User: The target is ribosomal protein S18-alanine N-acetyltransferase from an unclassified Polynucleobacter.

Target sequence: MSMQLADLDAVLAIESESHIHPWTRGNFSDSLAAAHWAYCIRPNLDQGKETPGTFLDSHALWAYCILYPAVDELHLLNITVAPKLRKLGLGARIMEAIEGVAAQQKMPRIILEVRATNEPAYALYKKLGYEQIGTRKGYYPANPETGTREDAIVMAKSIKLES

Starting nanobody, numbered sequentially: EVKLVESGGGLVQPGGSLRLSCAASGSTSRPQIMGWYRQTPGKQRDLVADISSLGSARYGDSVKGRFTISRDNTKNTVYLQMNSLKPEDTAVYYCYGLSISLGVYWGQGTQVTVSS

Backbone model:
């Protein structure tokens, strides 16, 4: 589903639990007003009526992502999976779904940035075939525990386009 | 809206084979991920297999090597070839689709029974 202003309470609840420096409501609303592609990934509750409360269907918001379509590149600005769903491999499948979007939209490359200290995310991107192409020193705001700004690792993956 | 229609379930002897299919219908783009979960009474749905629109497949540990998932993007259809079926494979098989823009969809389920 395209992200709407009405989704931001649910998004911010997950965002604040997920990141050292969460995006603000203003950051999300600015993305909604820009040429960004903002999506909420939700179960369709009408189809859950016949299957009583599975763990997957009990979560109102599974994940969200913010993408920026540039010429020849799709920038992944934010991807966040609800905390209790992270152990189910959902992050990897959502990344692969975004790669499908890139292929469909004729964007041969996805670019992202990840904190140098976010080892789980870095390992996931490596496993999915992303490669480091650069470093941006001091890109992220200061970590409250260390007082120092953090570097971003810039990673990219080439995408096989759909015909 | 997306509607998922499963077919191909039924009763089969141990060691036998079945082929499930699931077609996504609707006026919108196809799901980026399609596949199956299965559910036995009293248990949560478990991943059987799924496949991306780019052909990347994954399998649950209990079916790896016996089941093969494939996808025809032009028909928005996913197929599950189930070989060497065991009584433990008895379950309701639910097709699912993940679309970044539309969310997650489930089929109505199809019964597979492996009876000794």
């Amino acid at each position: 589903m395209s992200m709407q202003l009405a989704d931001l309470d649910a998004v911010l609840a997950i965002e604040s639990e997920s990141h050292i420096h969460p995006w603000t409501r203003g950051n999300f609303s600015d993305s909604l007003a820009a040429a960004h592609w903002a999506y909420c990934i939700r179960p369709n509750l009408d189809q859950g009526k016949e299957t009583p409360g599975t763990f997957l269907d009990s979560h109102a918001l599974w994940a969200y992502c913010i993408l920026y379509p540039a010429v020849d590149e799709l920038h992944l600005l934010n991807i966040t999976v609800a905390p209790k769903l992270r152990k189910l491999g959902l992050g990897a499948r959502i990344m692969e779904a975004i790669e499908g979007v890139a292929a469909q939209q004729k964007m041969p490359r996805i670019i992202l940035e990840v904190r140098a200290t976010n080892e789980p995310a870095y390992a996931l991107y490596k496993k999915l075939g992303y490669e480091q192409i650069g470093t941006r020193k001091g890109y992220y705001p200061a970590n409250p525990e260390t007082g120092t700004r953090e570097d971003a690792i810039v990673m990219a993956k080439s995408i096989k386009l759909e015909s | 809206e997306v509607k998922l229609v499963e077919s191909g379930g039924g009763l089969v002897q141990p060691g036998g084979s079945l082929r499930l299919s699931c077609a996504a219908s609707g006026s919108t783009s196809r799901p980026q991920i399609m596949g199956w979960y299965r559910q036995t009474p009293g248990k949560q749905r478990d991943l059987v297999a799924d496949i991306s629109s780019l052909g990347s497949a994954r399998y649950g540990d209990s079916v790896k090597g016996r089941f093969t998932i494939s996808r025809d993007n032009t028909k928005n259809t996913v197929y599950l070839q189930m070989n060497s079926l065991k009584p433990e494979d008895t379950a309701v098989y639910y097709c699912y689709g993940l679309s970044i823009s539309l969310g997650v969809y489930w089929g109505q389920g199809t019964q597979v029974t492996v009876s000794s």

Advisor: All structures and binding outcomes here come from prediction, and none from measurement.

User: What do R30S and V104M do in the first trial?

Advisor: The binder's Arg30, in CDR1, forms a salt bridge with the target's Glu162. Val104, in CDR3, rests against target Trp62 and hydrogen-bonds through its backbone to Arg42 and Asn44. The pair is strongly disfavored by the calculation, which finds no reliable binding arrangement. Serine gives up the charge and methionine may crowd Trp62, so either could be responsible.

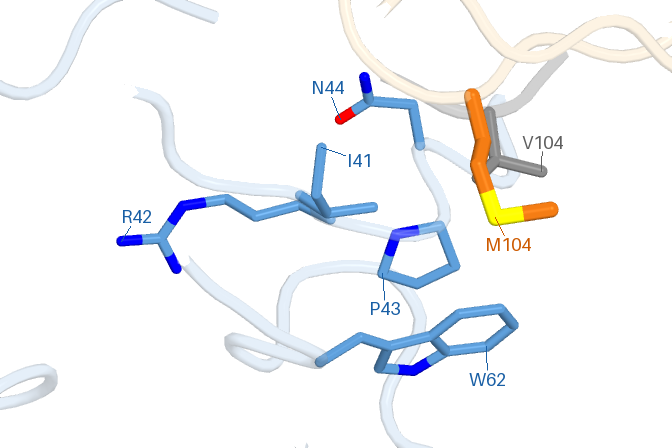
V104M beside target Arg42, Asn44 and Trp62, with the old side chain gray, the new one orange and target residues blue. Throughout, dashed lines are the polar contacts of just the one model drawn; the text counts only contacts that most of the models share.

User: What about D50H and S53H in CDR2?

Advisor: Asp50 makes a salt bridge with target Arg93, while Ser53 only grazes Gly100 and Glu162. This variant scores far below the starting design, which remains the template, the best so far. Its placement is uncertain, but losing the negative charge opposite Arg93 is a plausible cause.

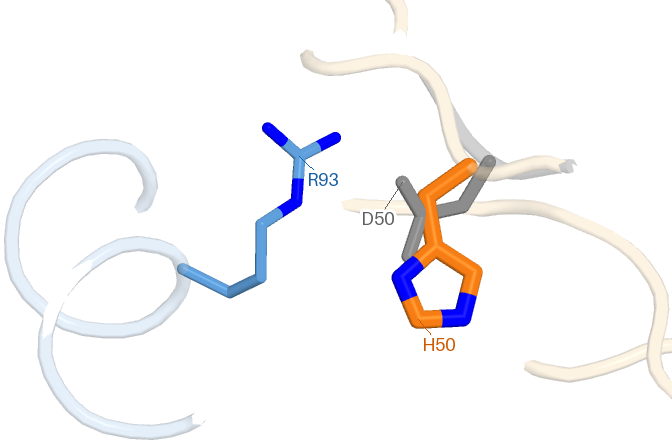
D50H near target Arg93, overlaid on the template's pose.

User: And Q32W with G103R?

Advisor: Gln32 lies against the target's helical Ala97, Gly100 and Val101, and Gly103 brushes its Met1, Arg42 and Asn44. The replacements are predicted to destabilize the complex greatly. No dependable pose emerges, perhaps because both add considerable bulk close to the target.

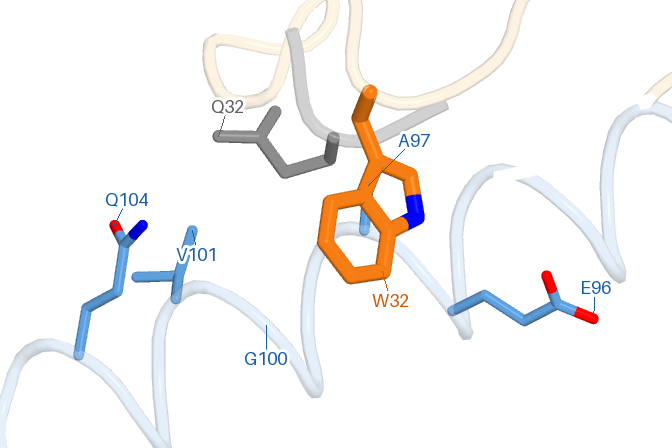
Q32W beside target Ala97, Gly100 and Val101.

User: How do S56T and V104L fare?

Advisor: Ser56, in CDR2, has only a faint contact with target Glu96, and Val104 sits against Trp62. The change is computed to be highly unfavorable, with no convincing docking. A longer side chain at binder position 104 is again a suspect, though the threonine may contribute.

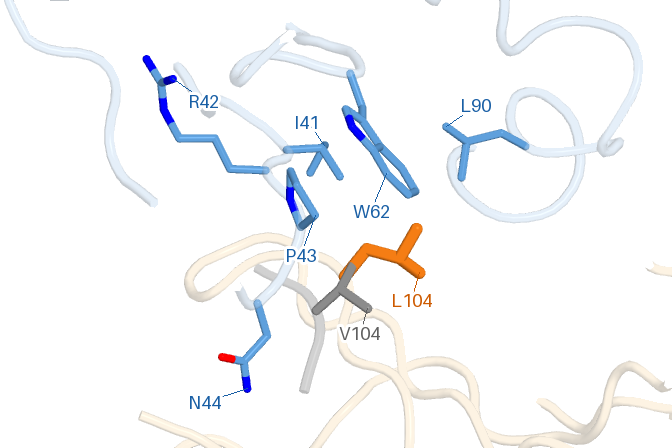
V104L near target Arg42, Asn44 and Trp62.

User: What happens with S29R and I100L?

Advisor: Ser29 skims target Gln104, while Ile100, in CDR3, nestles among the target's Tyr39, Ala97, Ile98 and Val101. The pair scores below the template. Arg29 adds little contact, and Leu100 keeps those partners and gains a backbone hydrogen bond to target Met1. However, binder Val104 loses a hydrogen bond to Asn44, and framework contacts shift. Leucine's different branching may nudge the loop.

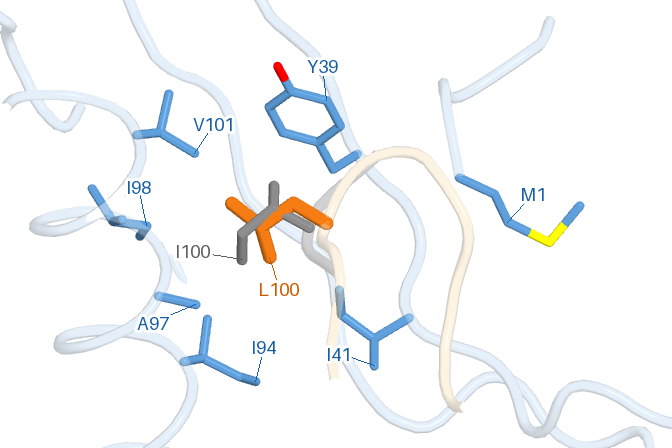
I100L among target Tyr39, Ala97, Ile98 and Val101.

User: What about L54W and Y105H?

Advisor: Leu54, in CDR2, leans on target Glu99 and Gly100, and Tyr105, in CDR3, on Asn44 and Gln47. The calculation heavily disfavors the variant and cannot place it reliably. Tryptophan may be too broad to fit against the helix, or histidine may pack less well than tyrosine.

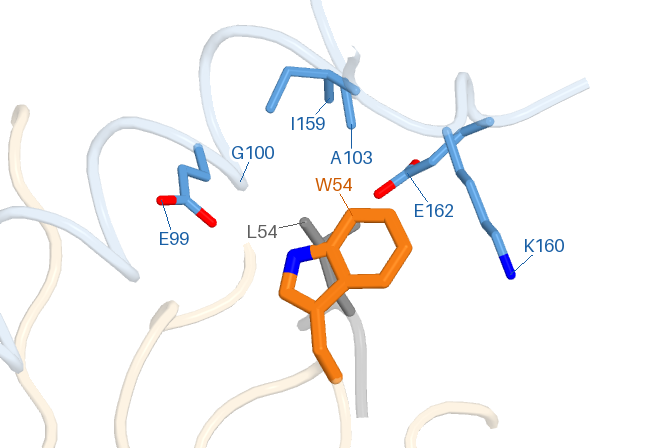
L54W near target Glu99 and Gly100.

User: And L54W paired with S101N?

Advisor: Leu54 has those same helix contacts, while Ser101, in CDR3, touches target Tyr39 and makes a backbone hydrogen bond with Met1. This also scores far below the template, without a trustworthy pose. The shared tryptophan is the simplest explanation, although it is never tested alone.

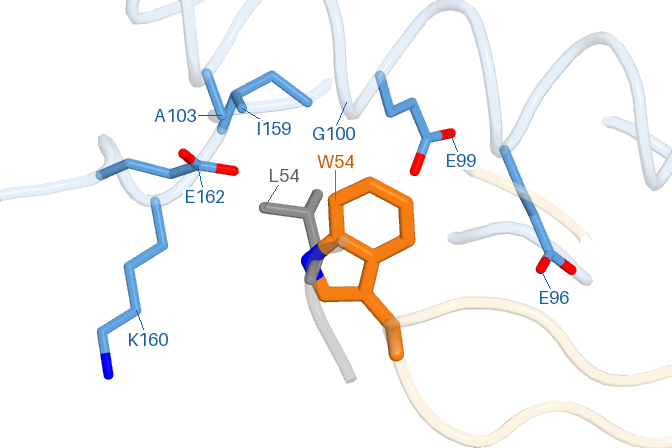
L54W beside target Glu96, Glu99 and Gly100.

User: What comes of S53T and S101K?

Advisor: Ser53 sits at the fringe, near target Gly100 and Glu162, and Ser101 meets Met1 and Tyr39. The pair is favored by the calculation and becomes the template. Both new residues keep the old contacts, while the framework's Arg45 and Trp106 lose some of theirs. These contacts do not explain the gain.

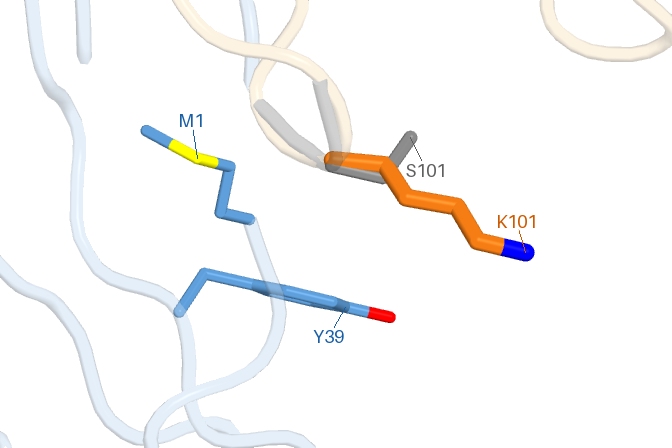
S101K beside target Met1 and Tyr39.

User: Next, Q32E and L102S?

Advisor: Gln32 rests on target Ala97, Gly100 and Val101, and in this template Leu102 hardly reaches Met1 and Asn44. The replacements are predicted to stabilize the complex, and both carry forward. Glu32, similar in size to glutamine, keeps the helix contacts, and Ser102 makes a backbone hydrogen bond to Asn44. That bond may help, but neither replacement can be credited separately.

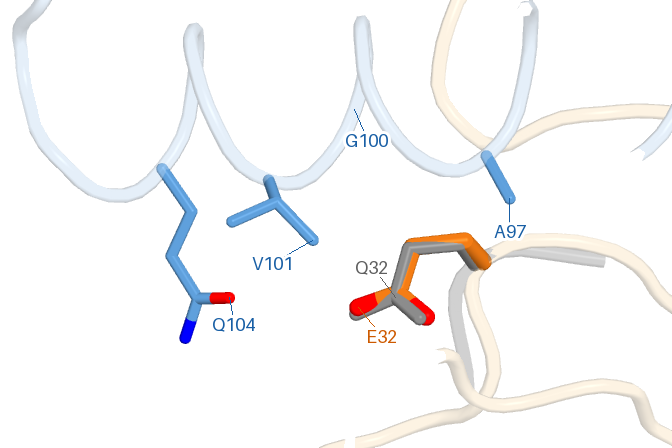
Q32E against target Ala97, Gly100 and Val101.

User: What do S102Y and V104A change?

Advisor: Ser102 bonds to target Asn44, while Val104 bonds to Arg42 and Asn44 and touches Trp62. The variant scores level with the template, which stays. Tyr102 and Ala104 preserve all these contacts. The hydrogen bonds use the binder's backbone, which probably explains why the side chains have some latitude.

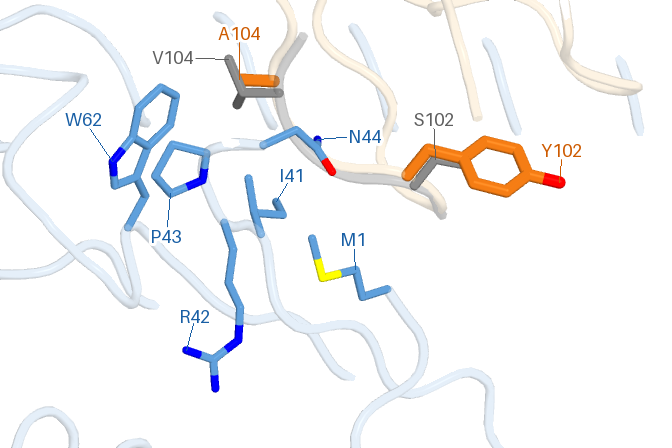
V104A and S102Y near target Arg42, Asn44 and Trp62.

User: How about S56N with S102W?

Advisor: Ser56 now hydrogen-bonds to target Arg93 and Glu96, and Ser102 to Asn44. The calculation is indifferent, so the template is unchanged. Asn56 loses both bonds and merely grazes Glu96, while Trp102 keeps the backbone bond. Ser56's bonds seem dispensable, unless the tryptophan compensates.

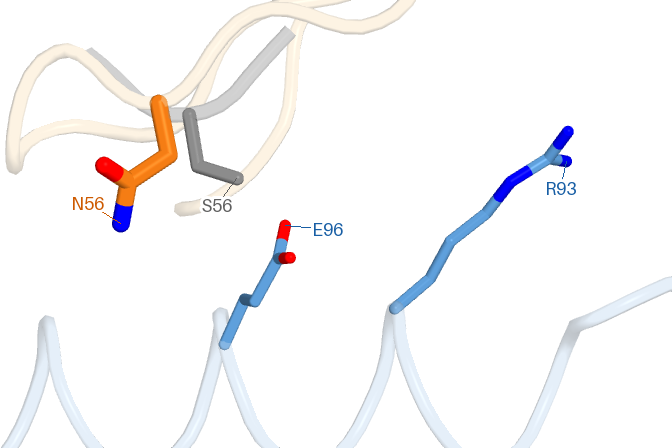
S56N near target Arg93 and Glu96.

User: And I33D with L54N?

Advisor: Ile33, in CDR1, contacts target Ala97, and Leu54 covers Glu99 and Gly100. The pair is computed to be very unfavorable. Asp33 gains a salt bridge with Arg93 but leaves Ala97, while Asn54 scarcely reaches Glu99, and the framework's Arg45 loses its hold on target Pro52. The new salt bridge apparently cannot repay the lost packing.

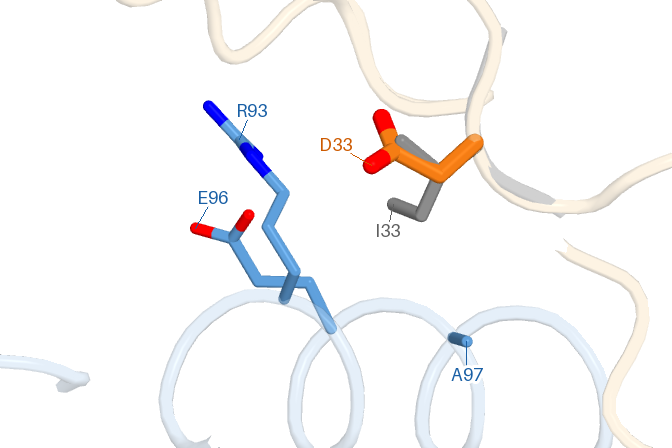
I33D near target Arg93, Glu96 and Ala97.

User: What about D50E and S102W?

Advisor: Asp50 pairs with target Arg93, and Ser102 bonds to Asn44. This variant scores far below the template and has no settled pose. Since Trp102 is tolerated alongside Asn56, Glu50 is the likelier cause. It keeps the charge, but its extra carbon may misplace the carboxylate.

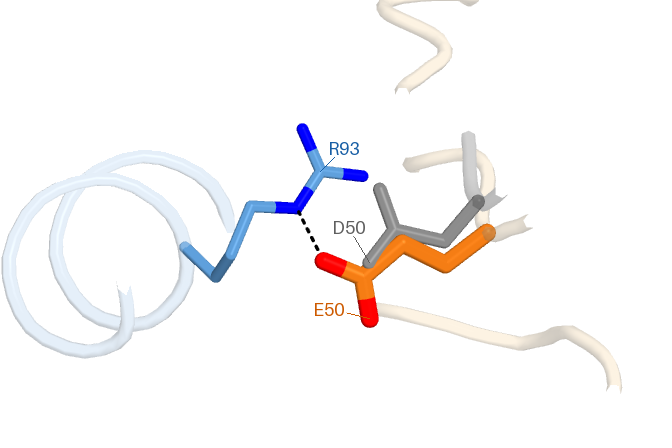
D50E beside target Arg93.

User: How do L54R and A57P turn out?

Advisor: Leu54 lies on target Glu99 and Gly100, while Ala57, also in CDR2, has no consistent target contact. The pair scores above the template and replaces it. Arg54 retains the packing and adds salt bridges to Glu96 and Glu99, despite the target's positive Lys157 nearby. Pro57 just brushes Arg93, and binder Ser52 gains a hydrogen bond to Glu96 as Ser56 loses one. Arginine's long, charged side chain probably suits this acidic patch, though proline may also help by stiffening the loop.

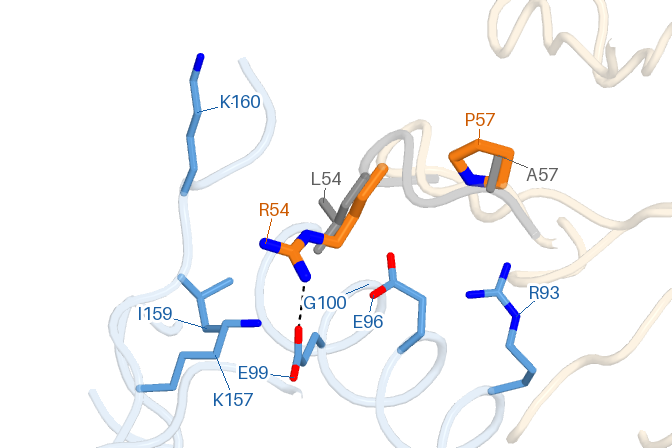
L54R and A57P near target Arg93, Glu96, Glu99 and Lys157.

User: What follows from S52M and V104L?

Advisor: Ser52 hydrogen-bonds to target Glu96, and Val104 fits against Arg42 and Trp62. The pair is predicted to destabilize the complex severely, leaving no credible pose. Methionine lacks serine's hydroxyl, and leucine again suggests crowding at binder position 104, where the smaller alanine is tolerated.

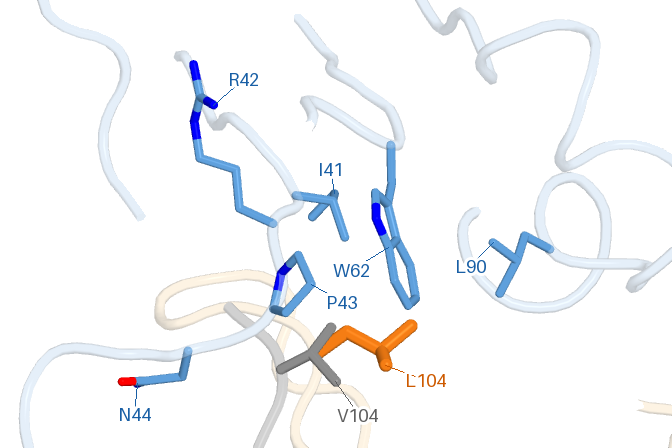
V104L beside target Arg42, Asn44 and Trp62.

User: And P31L with K101F?

Advisor: Pro31, in CDR1, makes no lasting target contact, while Lys101 meets target Met1 and Tyr39. The result is computed to be about neutral, and the template stays. Leu31 remains out of contact. Phe101 keeps lysine's contacts and adds target Val101, but binder Ile100 loses Tyr39 and Ala97, so gains and losses may cancel.

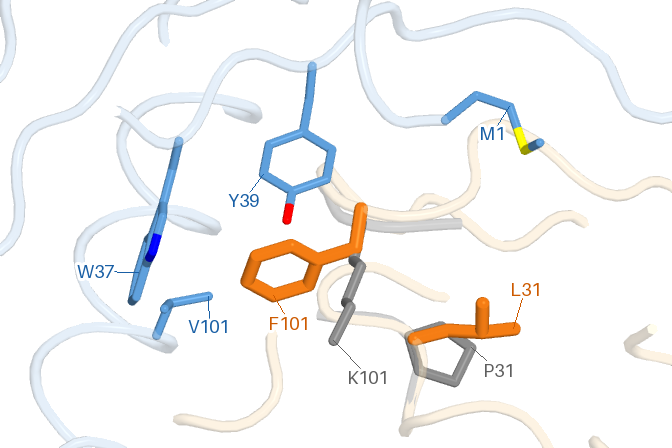
K101F and P31L, with target Met1, Tyr39 and Val101.

User: What if K101F accompanies R58Y?

Advisor: Lys101 has the same partners, and Arg58, in CDR2, hydrogen-bonds to the backbone of target Leu88 and lies against Arg93 despite their like charges. The variant is disfavored by the calculation. Phe101 again adds target Val101, while Tyr58 keeps the Arg93 contact but loses the Leu88 bond. As Phe101 is tolerated with Leu31, that loss is the likelier cause.

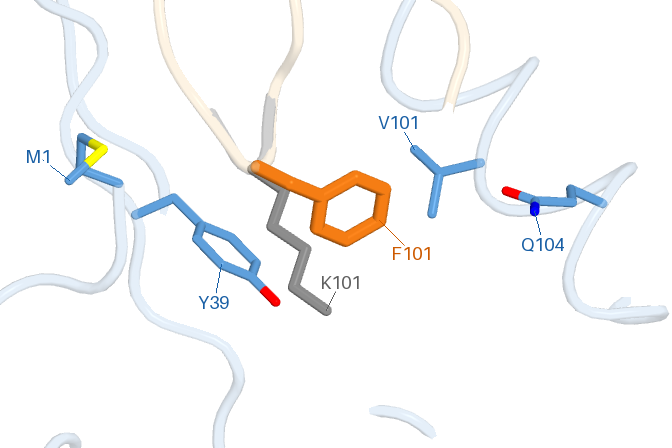
K101F near target Met1, Tyr39 and Val101.

User: What do P57L and K101E do?

Advisor: Pro57 lightly touches target Arg93, and Lys101 contacts Met1 and Tyr39. The pair scores about even with the template and is not adopted. Both new residues keep those contacts, and binder Val2 gains a backbone hydrogen bond to target Gln47. Neither proline's rigidity nor lysine's charge appears essential.

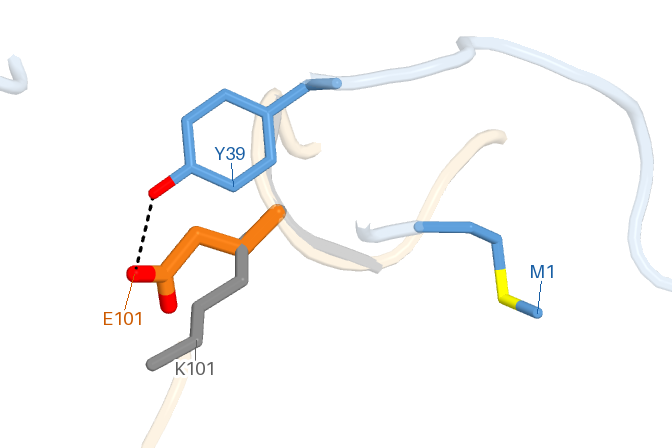
K101E beside target Met1 and Tyr39.

User: Which design is best overall, and what does this target want?

Advisor: The best carries Q32E, S53T, L54R, A57P, S101K and L102S. It scores far above the start and has a confidently predicted interface.

Final sequence: EVKLVESGGGLVQPGGSLRLSCAASGSTSRPEIMGWYRQTPGKQRDLVADISTRGSPRYGDSVKGRFTISRDNTKNTVYLQMNSLKPEDTAVYYCYGLSIKSGVYWGQGTQVTVSS

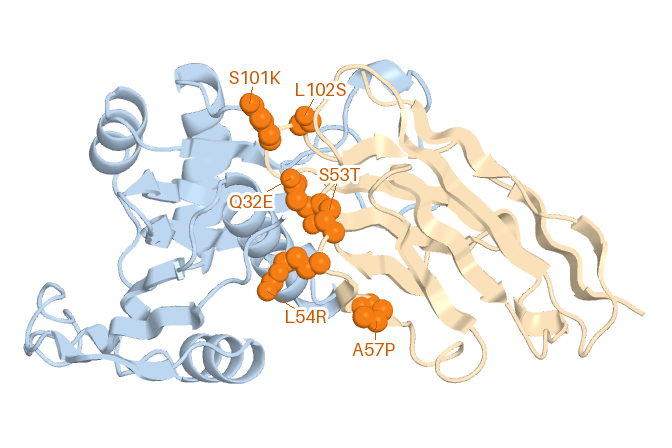
The final complex, with the target pale blue, the binder pale orange and side chains that differ from the start as orange spheres.

Because replacements come in pairs, individual preferences are inferences. Along the target's helix, the predictions favor a short acid at binder position 50 facing Arg93, and arginine at 54 reaching Glu96 and Glu99. They also favor keeping the binder's Ser52 for Glu96, Arg58 for the Leu88 backbone and Arg30 for Glu162. Nonpolar packing comes from the binder's Ile33 on Ala97 and its Ile100 among the target's Tyr39, Ala97, Ile98 and Val101, with a medium-sized residue at 32 alongside.

In CDR3, the predictions favor preserving the backbone bonds to target Met1, Arg42 and Asn44. Binder positions 101 and 102 accept varied side chains, whereas 104, against Trp62, suits valine or alanine. They argue against leucine or methionine at 104, histidine or glutamate at 50, tryptophan at 54, tyrosine at 58, and exchanging the helix packing at 33 and 54 for short polar side chains.